# Side-chain edits to a minibinder against a bacterial SnoaL-like protein

The starting design is a 64-residue minibinder that lays two helices and an N-terminal loop against a largely helical surface of a bacterial SnoaL-like domain-containing protein.

Target sequence: MTPAALVQQQLDAYNQRQLEPFLAVYADDVTVYRLPGSEPSLQGKAALGYFYATQRFTLPGLHAELVKRIELGNKVIDHERVSGVSEQPFEVAAVYEIVAGKIQTVWFLAAD

Starting design: NYNFFFELTKEQGRRAVEMFLRAAESNPEDREEYLKMVRMVIEQMRAQGKDPEELEELLKKFLQ

A model of the two together, with the target as the first chain:
Amino acid sequence: MTPAALVQQQLDAYNQRQLEPFLAVYADDVTVYRLPGSEPSLQGKAALGYFYATQRFTLPGLHAELVKRIELGNKVIDHERVSGVSEQPFEVAAVYEIVAGKIQTVWFLAAD
Amino acid sequence: NYNFFFELTKEQGRRAVEMFLRAAESNPEDREEYLKMVRMVIEQMRAQGKDPEELEELLKKFLQ
């Protein structure tokens, strides 16, 4: 499965608010960063699952629109517009690093 | 600044618990981790001053 296909699988699961398919493509020791911060905002698949289940998948209007995707070797960069979380949609760039067939690292950069 | 978890409504707590219990059933190797997450939601409800009885009943039925 290509890096883009793995990232697409978790995006599809996100938009269906399906926890198990969402988590299935992540490494057990996945690390998530919120740039420009240098410390992980989430560490490990358990923390990832708790955050997304409680803070995203409980929201019936949740939707992440893929605006643009850049494929760069073992990295995928998605420009997303997310609605159903806050009163107004927000935009992020998400950089996914794929290692050994799983998403190993995510860096988020908010549009501000 | 900090990555805060939003306070959960009773409905959101119920949906989260249902998601974790479904995951526990489907993933026996990770069952205890998902049950830990169910208990974390229950404790968050208590900390928010919300009655967790419905969530406790869901967990009780699952463990039977």

On the binder's first helix, Q12 and R15 meet target T58, while A16, M19 and F20 cover a patch formed by target L19, Y50, A53, T54 and F57. On the second helix, M37, M40, V41 and Q44 gather around target Y50. Binder F5 and F6 lie against target Q55, and binder N27 forms a hydrogen bond with target E20.

All structures and outcomes described here come from prediction, and none has been measured. Each design is made from the best one so far, called the reference, and compared with it.

## Q12->M and E33->Y

With Q12->M and E33->Y, predicted affinity falls steeply. In the reference, binder Q12 rests against target T58 and binder E33 against target A46. Both polar side chains become more hydrophobic, but the new design cannot be placed reliably on the target, so its contacts cannot show which edit is responsible.

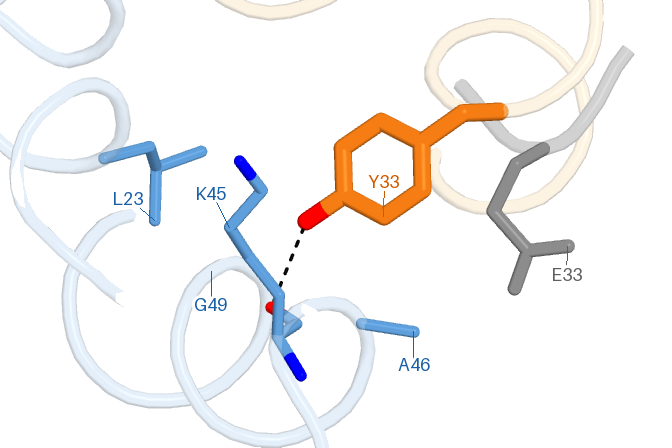
E33->Y beside target L23, K45, A46 and G49, with the old side chain in gray, the new one in orange and target residues in blue. These views use one predicted model apiece and draw its polar contacts as dashes; the description keeps to bonds found in a majority of the models.

## L8->T and Q12->T

The pair L8->T and Q12->T is predicted to be severely damaging. Binder L8 and Q12 originally contact target T54 and T58, respectively, and no dependable binding arrangement emerges without them. Threonine may be too short to replace them, and its branched β-carbon is poorly suited to a helical site such as position 12.

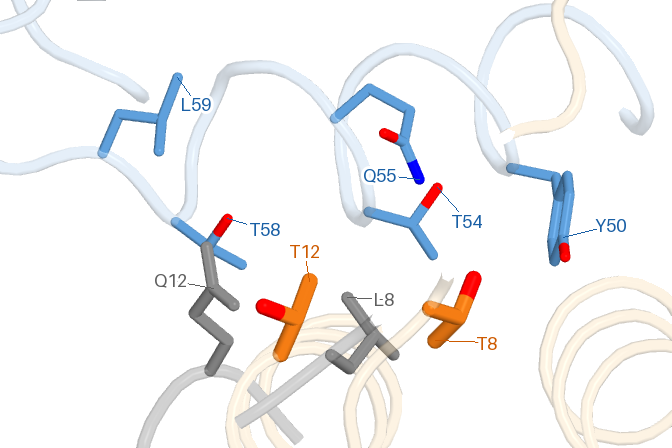
L8->T and Q12->T with target Y50, T54, Q55, T58 and L59.

## M37->I

On its own, M37->I gives a design that is far inferior by the score. Binder M37 spans target A46 and Y50, whereas the isoleucine design has no well-defined position on the target. Both residues are hydrophobic and similar in size, so shape is the likely cause: flexible, unbranched methionine may fit where a branch near the backbone cannot.

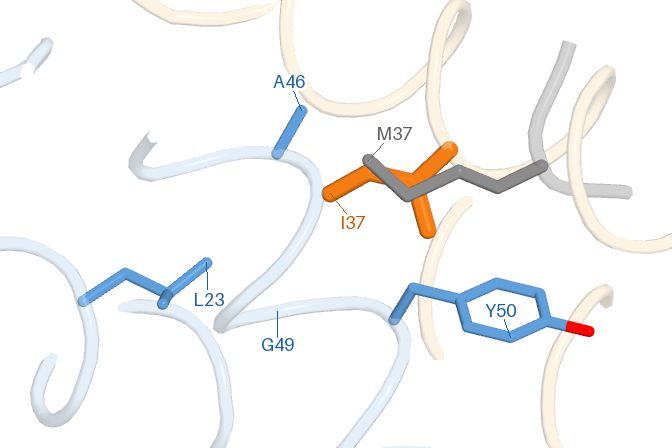
M37->I among target L23, A46, G49 and Y50.

## F5->Y and F6->H

F5->Y and F6->H are predicted to be tolerated, with essentially no change. Binder Y5 keeps the contacts with target F51 and Q55. Binder H6 retains the backbone hydrogen bond to target Q55 but loses the packing against target Q55 and V85. New contacts may compensate, since binder Y2 reaches target V92 and A110 and binder Q12 gains a hydrogen bond to target T58. The starting design remains the reference.

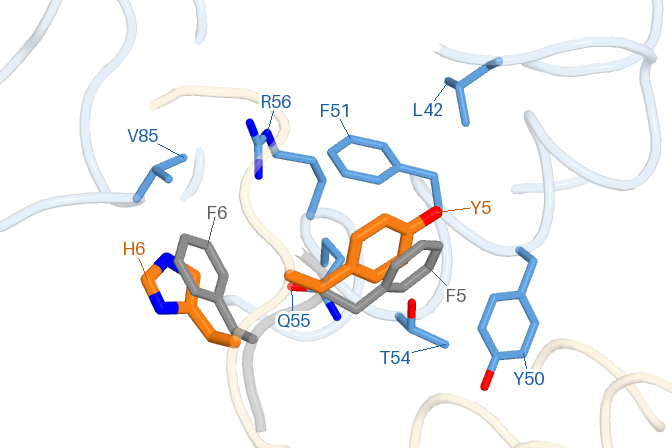
F5->Y and F6->H with nearby target residues, including F51, Q55 and V85.

## F20->L and V41->F

Predicted affinity falls sharply when F20->L is combined with V41->F. In the reference, binder F20 touches target L19, Y50, A53 and T54, and binder V41 also meets target Y50. Moving aromatic bulk from one helix to the other may upset this shared packing, but the resulting complex is too uncertain to confirm it.

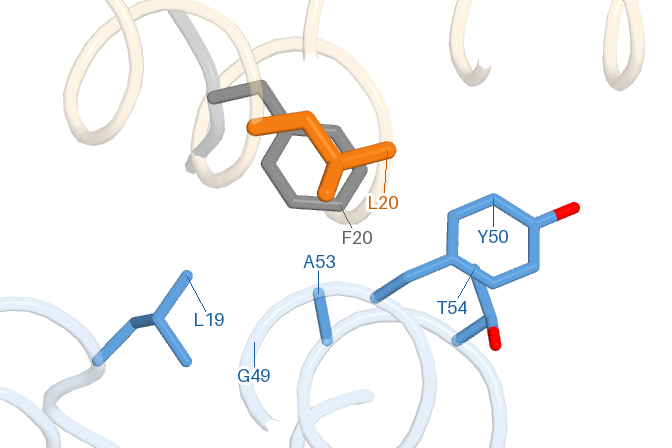
F20->L facing target L19, G49, Y50, A53 and T54.

## M37->G and M40->H

The design carrying M37->G and M40->H is inferior by the score. Binder G37 loses target Y50 and only grazes target A46, while H40 keeps the contact that M40 makes with target Y50. The binder shifts, gaining contacts with target E20, A53 and T54 but losing hydrogen bonds to target Q55 and Y50. The space left by glycine may allow it to resettle, which could explain a milder loss than with M37->I.

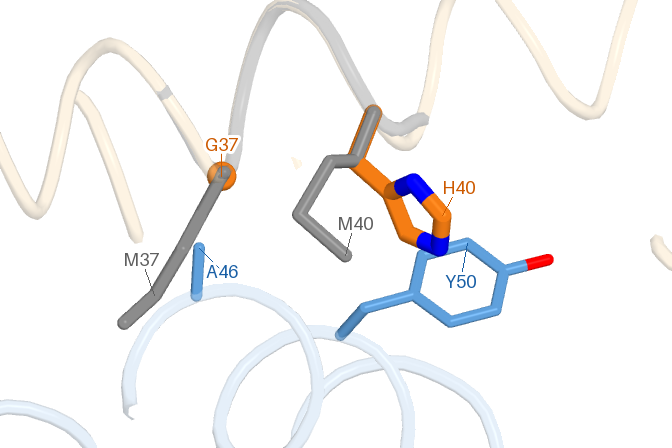
M37->G and M40->H with target A46 and Y50, the old binder superimposed on the new pose.

## F20->N and M37->I

Together, F20->N and M37->I are predicted to be highly damaging. The original side chains cover much of the central patch, including target L19, A46 and Y50, and their replacements yield no credible complex. Because M37->I already causes a large loss alone, this design says little about asparagine at binder position 20.

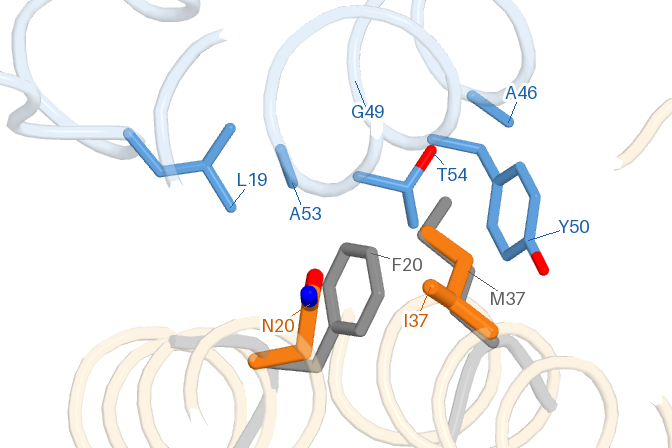
F20->N and M37->I overlaid on the earlier design's pose, near target L19, A46, Y50, A53 and T54.

## Q12->H and Y34->V

Q12->H with Y34->V makes predicted affinity fall a long way. Binder Q12 contacts target T58 in the reference and binder Y34 contacts target L23, but the placement of the edited binder is unresolved. Valine's shorter reach may matter. All three designs that replace Q12 fare badly, yet each carries a second edit, so a need for glutamine is unproven.

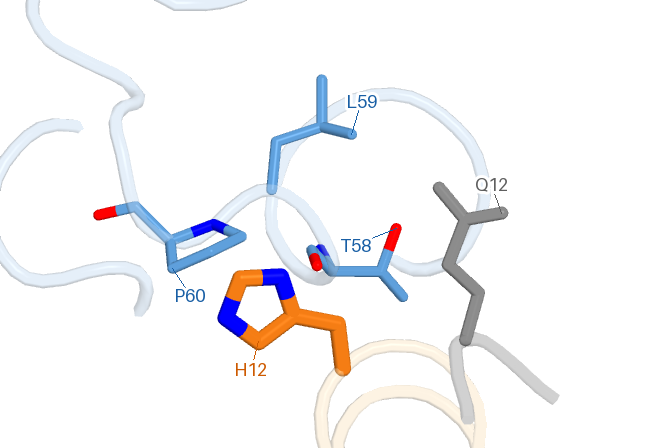
Q12->H overlaid on the earlier design's pose, beside target T58, L59 and P60.

## Q44->K

With the single edit Q44->K, predicted affinity rises greatly. Binder Q44 forms a hydrogen bond with target Y50, whereas K44 only brushes that residue. Elsewhere, binder Y2 gains contacts with target R34, S41 and F51, while the backbone hydrogen bond from binder F6 to target Q55 disappears, along with some packing by binder M19 and F20.

The hydrogen bond to target Y50 thus appears dispensable. Better seating of the N-terminal loop may contribute to the gain, although the contacts do not explain how lysine brings this about. The design becomes the reference.

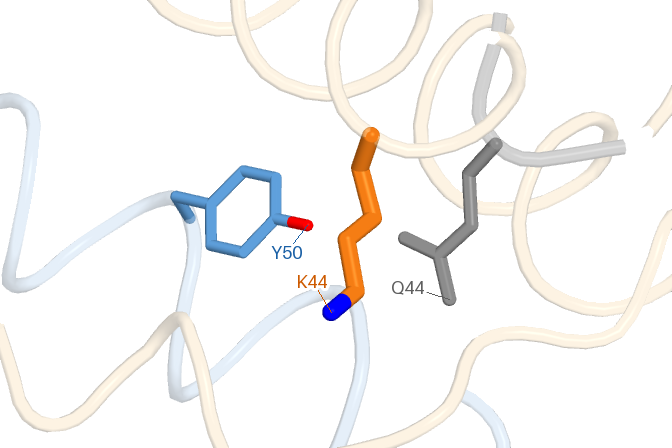
Q44->K next to target Y50.

## E33->L and V41->I

Adding E33->L and V41->I produces a design far inferior by the score. In the reference, binder E33 lies against target A46 and hydrogen-bonds to its backbone, and binder V41 touches target Y50. The edited complex is too uncertain to interpret. Either the loss of a polar group or crowding by an extra methyl group could be responsible, and the pair is not carried forward.

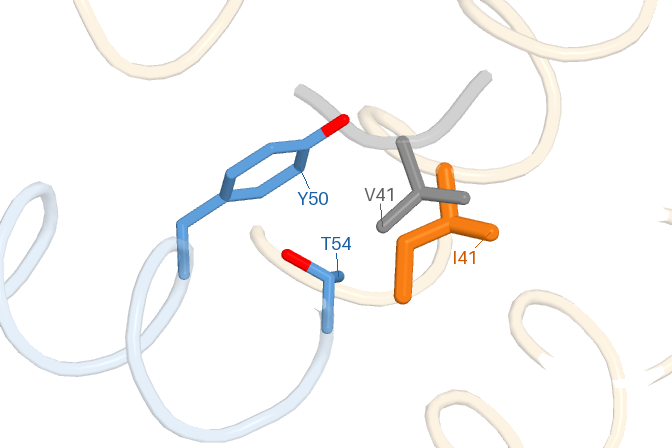
V41->I beside target Y50 and T54.

## E33->L

Made alone, E33->L is predicted to be advantageous. Binder L33 gives up the hydrogen bond but stays against target A46 and adds target K45. Leucine favors helices and plausibly suits the nonpolar surface offered by an alanine and the hydrocarbon stem of a lysine. The edit joins Q44->K in the reference, and the comparison points to V41->I as the cause of the preceding loss.

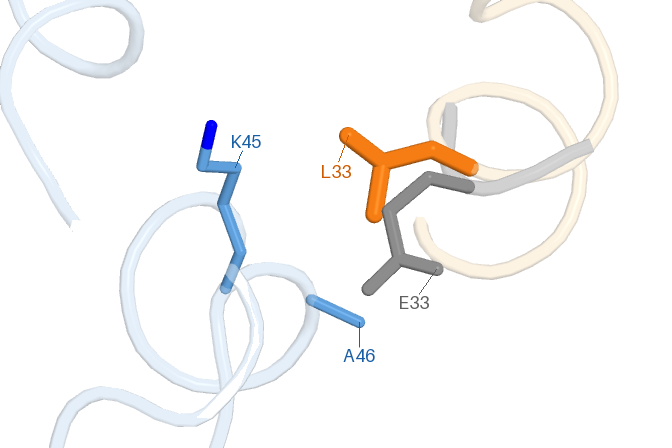
E33->L with target K45 and A46.

## A23->I

Predicted affinity falls with A23->I. Binder A23 touches target E20, and I23 keeps that contact while adding target L19; binder A16 also gains target A53. These additions do not explain the loss. A bulky β-branched residue may be costly within the helix or beside a charged group, and alanine is retained.

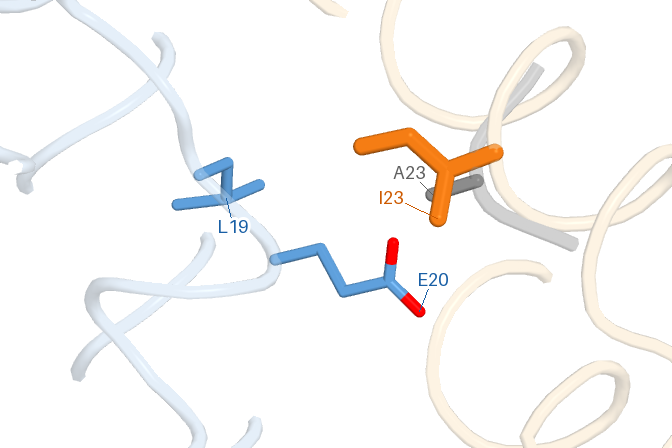
A23->I beside target L19 and E20.

## K10->L and N27->A

The design with K10->L and N27->A is superior by the score. Binder position 10 has no persistent contact with the target before or after. At position 27, a hydrogen bond to target E20 gives way to simple packing, and binder Y2 gains a backbone-to-backbone hydrogen bond with target S41. That link to a target strand may secure the N-terminal loop, but neither edit can be credited separately. Both are carried forward.

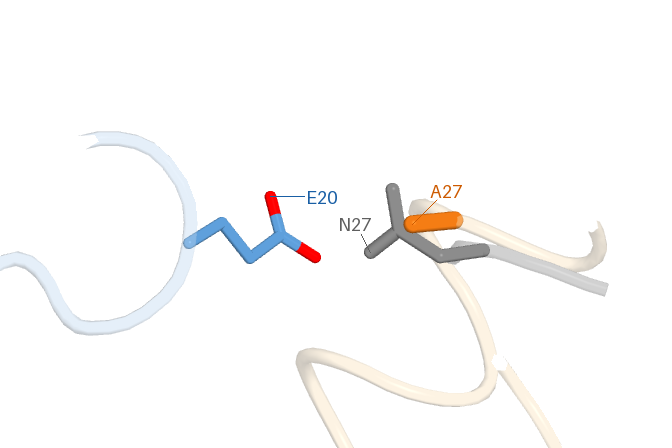
N27->A next to target E20.

## F6->P

F6->P is predicted to be strongly damaging. Binder F6 lies against target F51 and Q55, and proline keeps only the latter. Binder Y2 loses target S41 and L42, including the backbone hydrogen bond. Binder S26 gains a hydrogen bond to target E20, but binder E29 brings a like charge close to it. Proline's constrained backbone and the missing aromatic ring probably unseat the N-terminal loop, and the reference is unchanged.

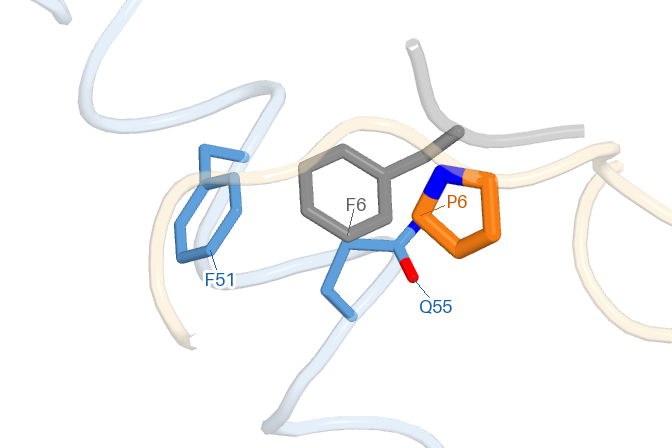
F6->P with target F51 and Q55.

## F20->S and V41->I

When F20->S accompanies V41->I, predicted affinity rises. Binder S20 makes only glancing contact with target L19 and A53, which F20 covers in the reference. Binder I41 keeps target Y50 and adds target T54, while binder Y34 gains target E20 and binder M37 gains target L19.

Isoleucine 41 is therefore predicted to be damaging alongside F20, yet belongs to an improved design alongside S20. One inference is that removing the ring makes room for it, although the two backgrounds also differ at positions 10 and 27. Both edits enter the reference.

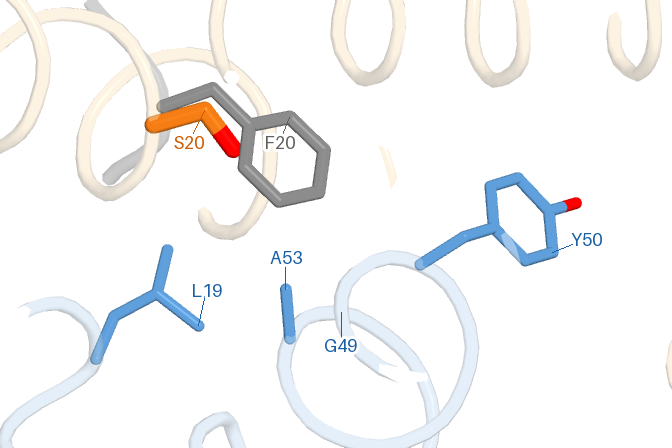
F20->S facing target L19, G49, Y50 and A53.

## N3->G and Y34->R

N3->G and Y34->R leave the design far inferior by the score. In the reference, binder N3 hydrogen-bonds to the backbone of target A47 and contacts target Y50 and F51, while binder Y34 covers target L19, E20 and L23. No trustworthy complex is obtained after the edits. Glycine may loosen the loop and arginine may suit the two leucines poorly, but the effects cannot be separated. Neither edit is kept.

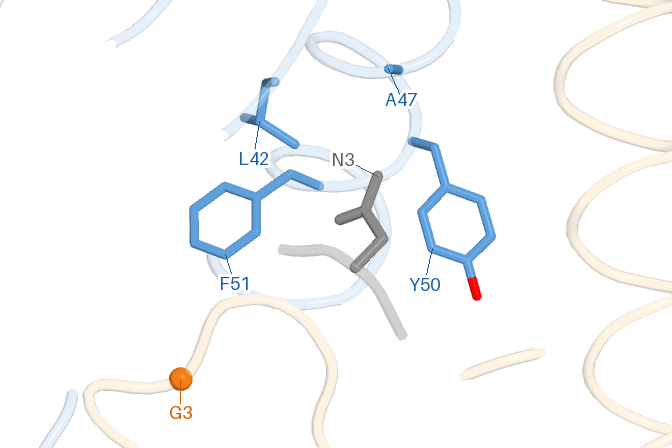
N3->G overlaid on the earlier design's pose, with target L42, A47, Y50 and F51.

## The design with K10->L, F20->S, N27->A, E33->L, V41->I and Q44->K

The best design overall carries these six edits. It is far superior to the starting design by the score, and its interface is predicted with confidence.

Final design: NYNFFFELTLEQGRRAVEMSLRAAESAPEDRELYLKMVRMIIEKMRAQGKDPEELEELLKKFLQ

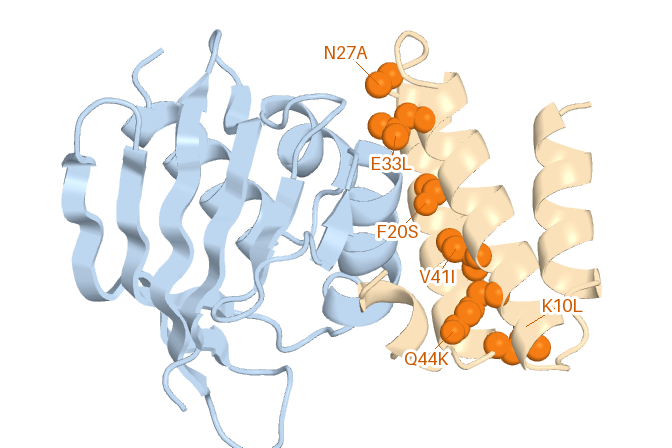
The whole final complex, with the target in pale blue, the binder in pale orange and side chains that differ from the start as orange spheres.

## What the target asks of a binder

The predictions favor a mostly nonpolar second helix against the target surface around A46 and Y50. Leucine suits binder position 33, unbranched methionine suits 37, and M40 and I41 complete the packing around target Y50. Binder Y34 covers target L19 and L23, while A16 and M19 on the first helix meet the region around target A53. Binder positions 20 and 41 are best chosen together, as a larger residue at 41 is favored only in combination with serine at 20.

The modelled interface also relies on the binder's N-terminal loop, with Y2 along target S41 and L42, N3 bonded to the backbone of target A47, and an aromatic residue at position 6. Lysine is favored over glutamine at binder position 44, and the hydrogen bonds made by binder N27, E33 and Q44 can all be given up.

The predictions argue against proline at binder position 6, isoleucine at 23 or 37, and isoleucine at 41 while F20 remains. Replacing binder N3, L8, Q12 or Y34 also looks risky, although that evidence comes only from paired edits.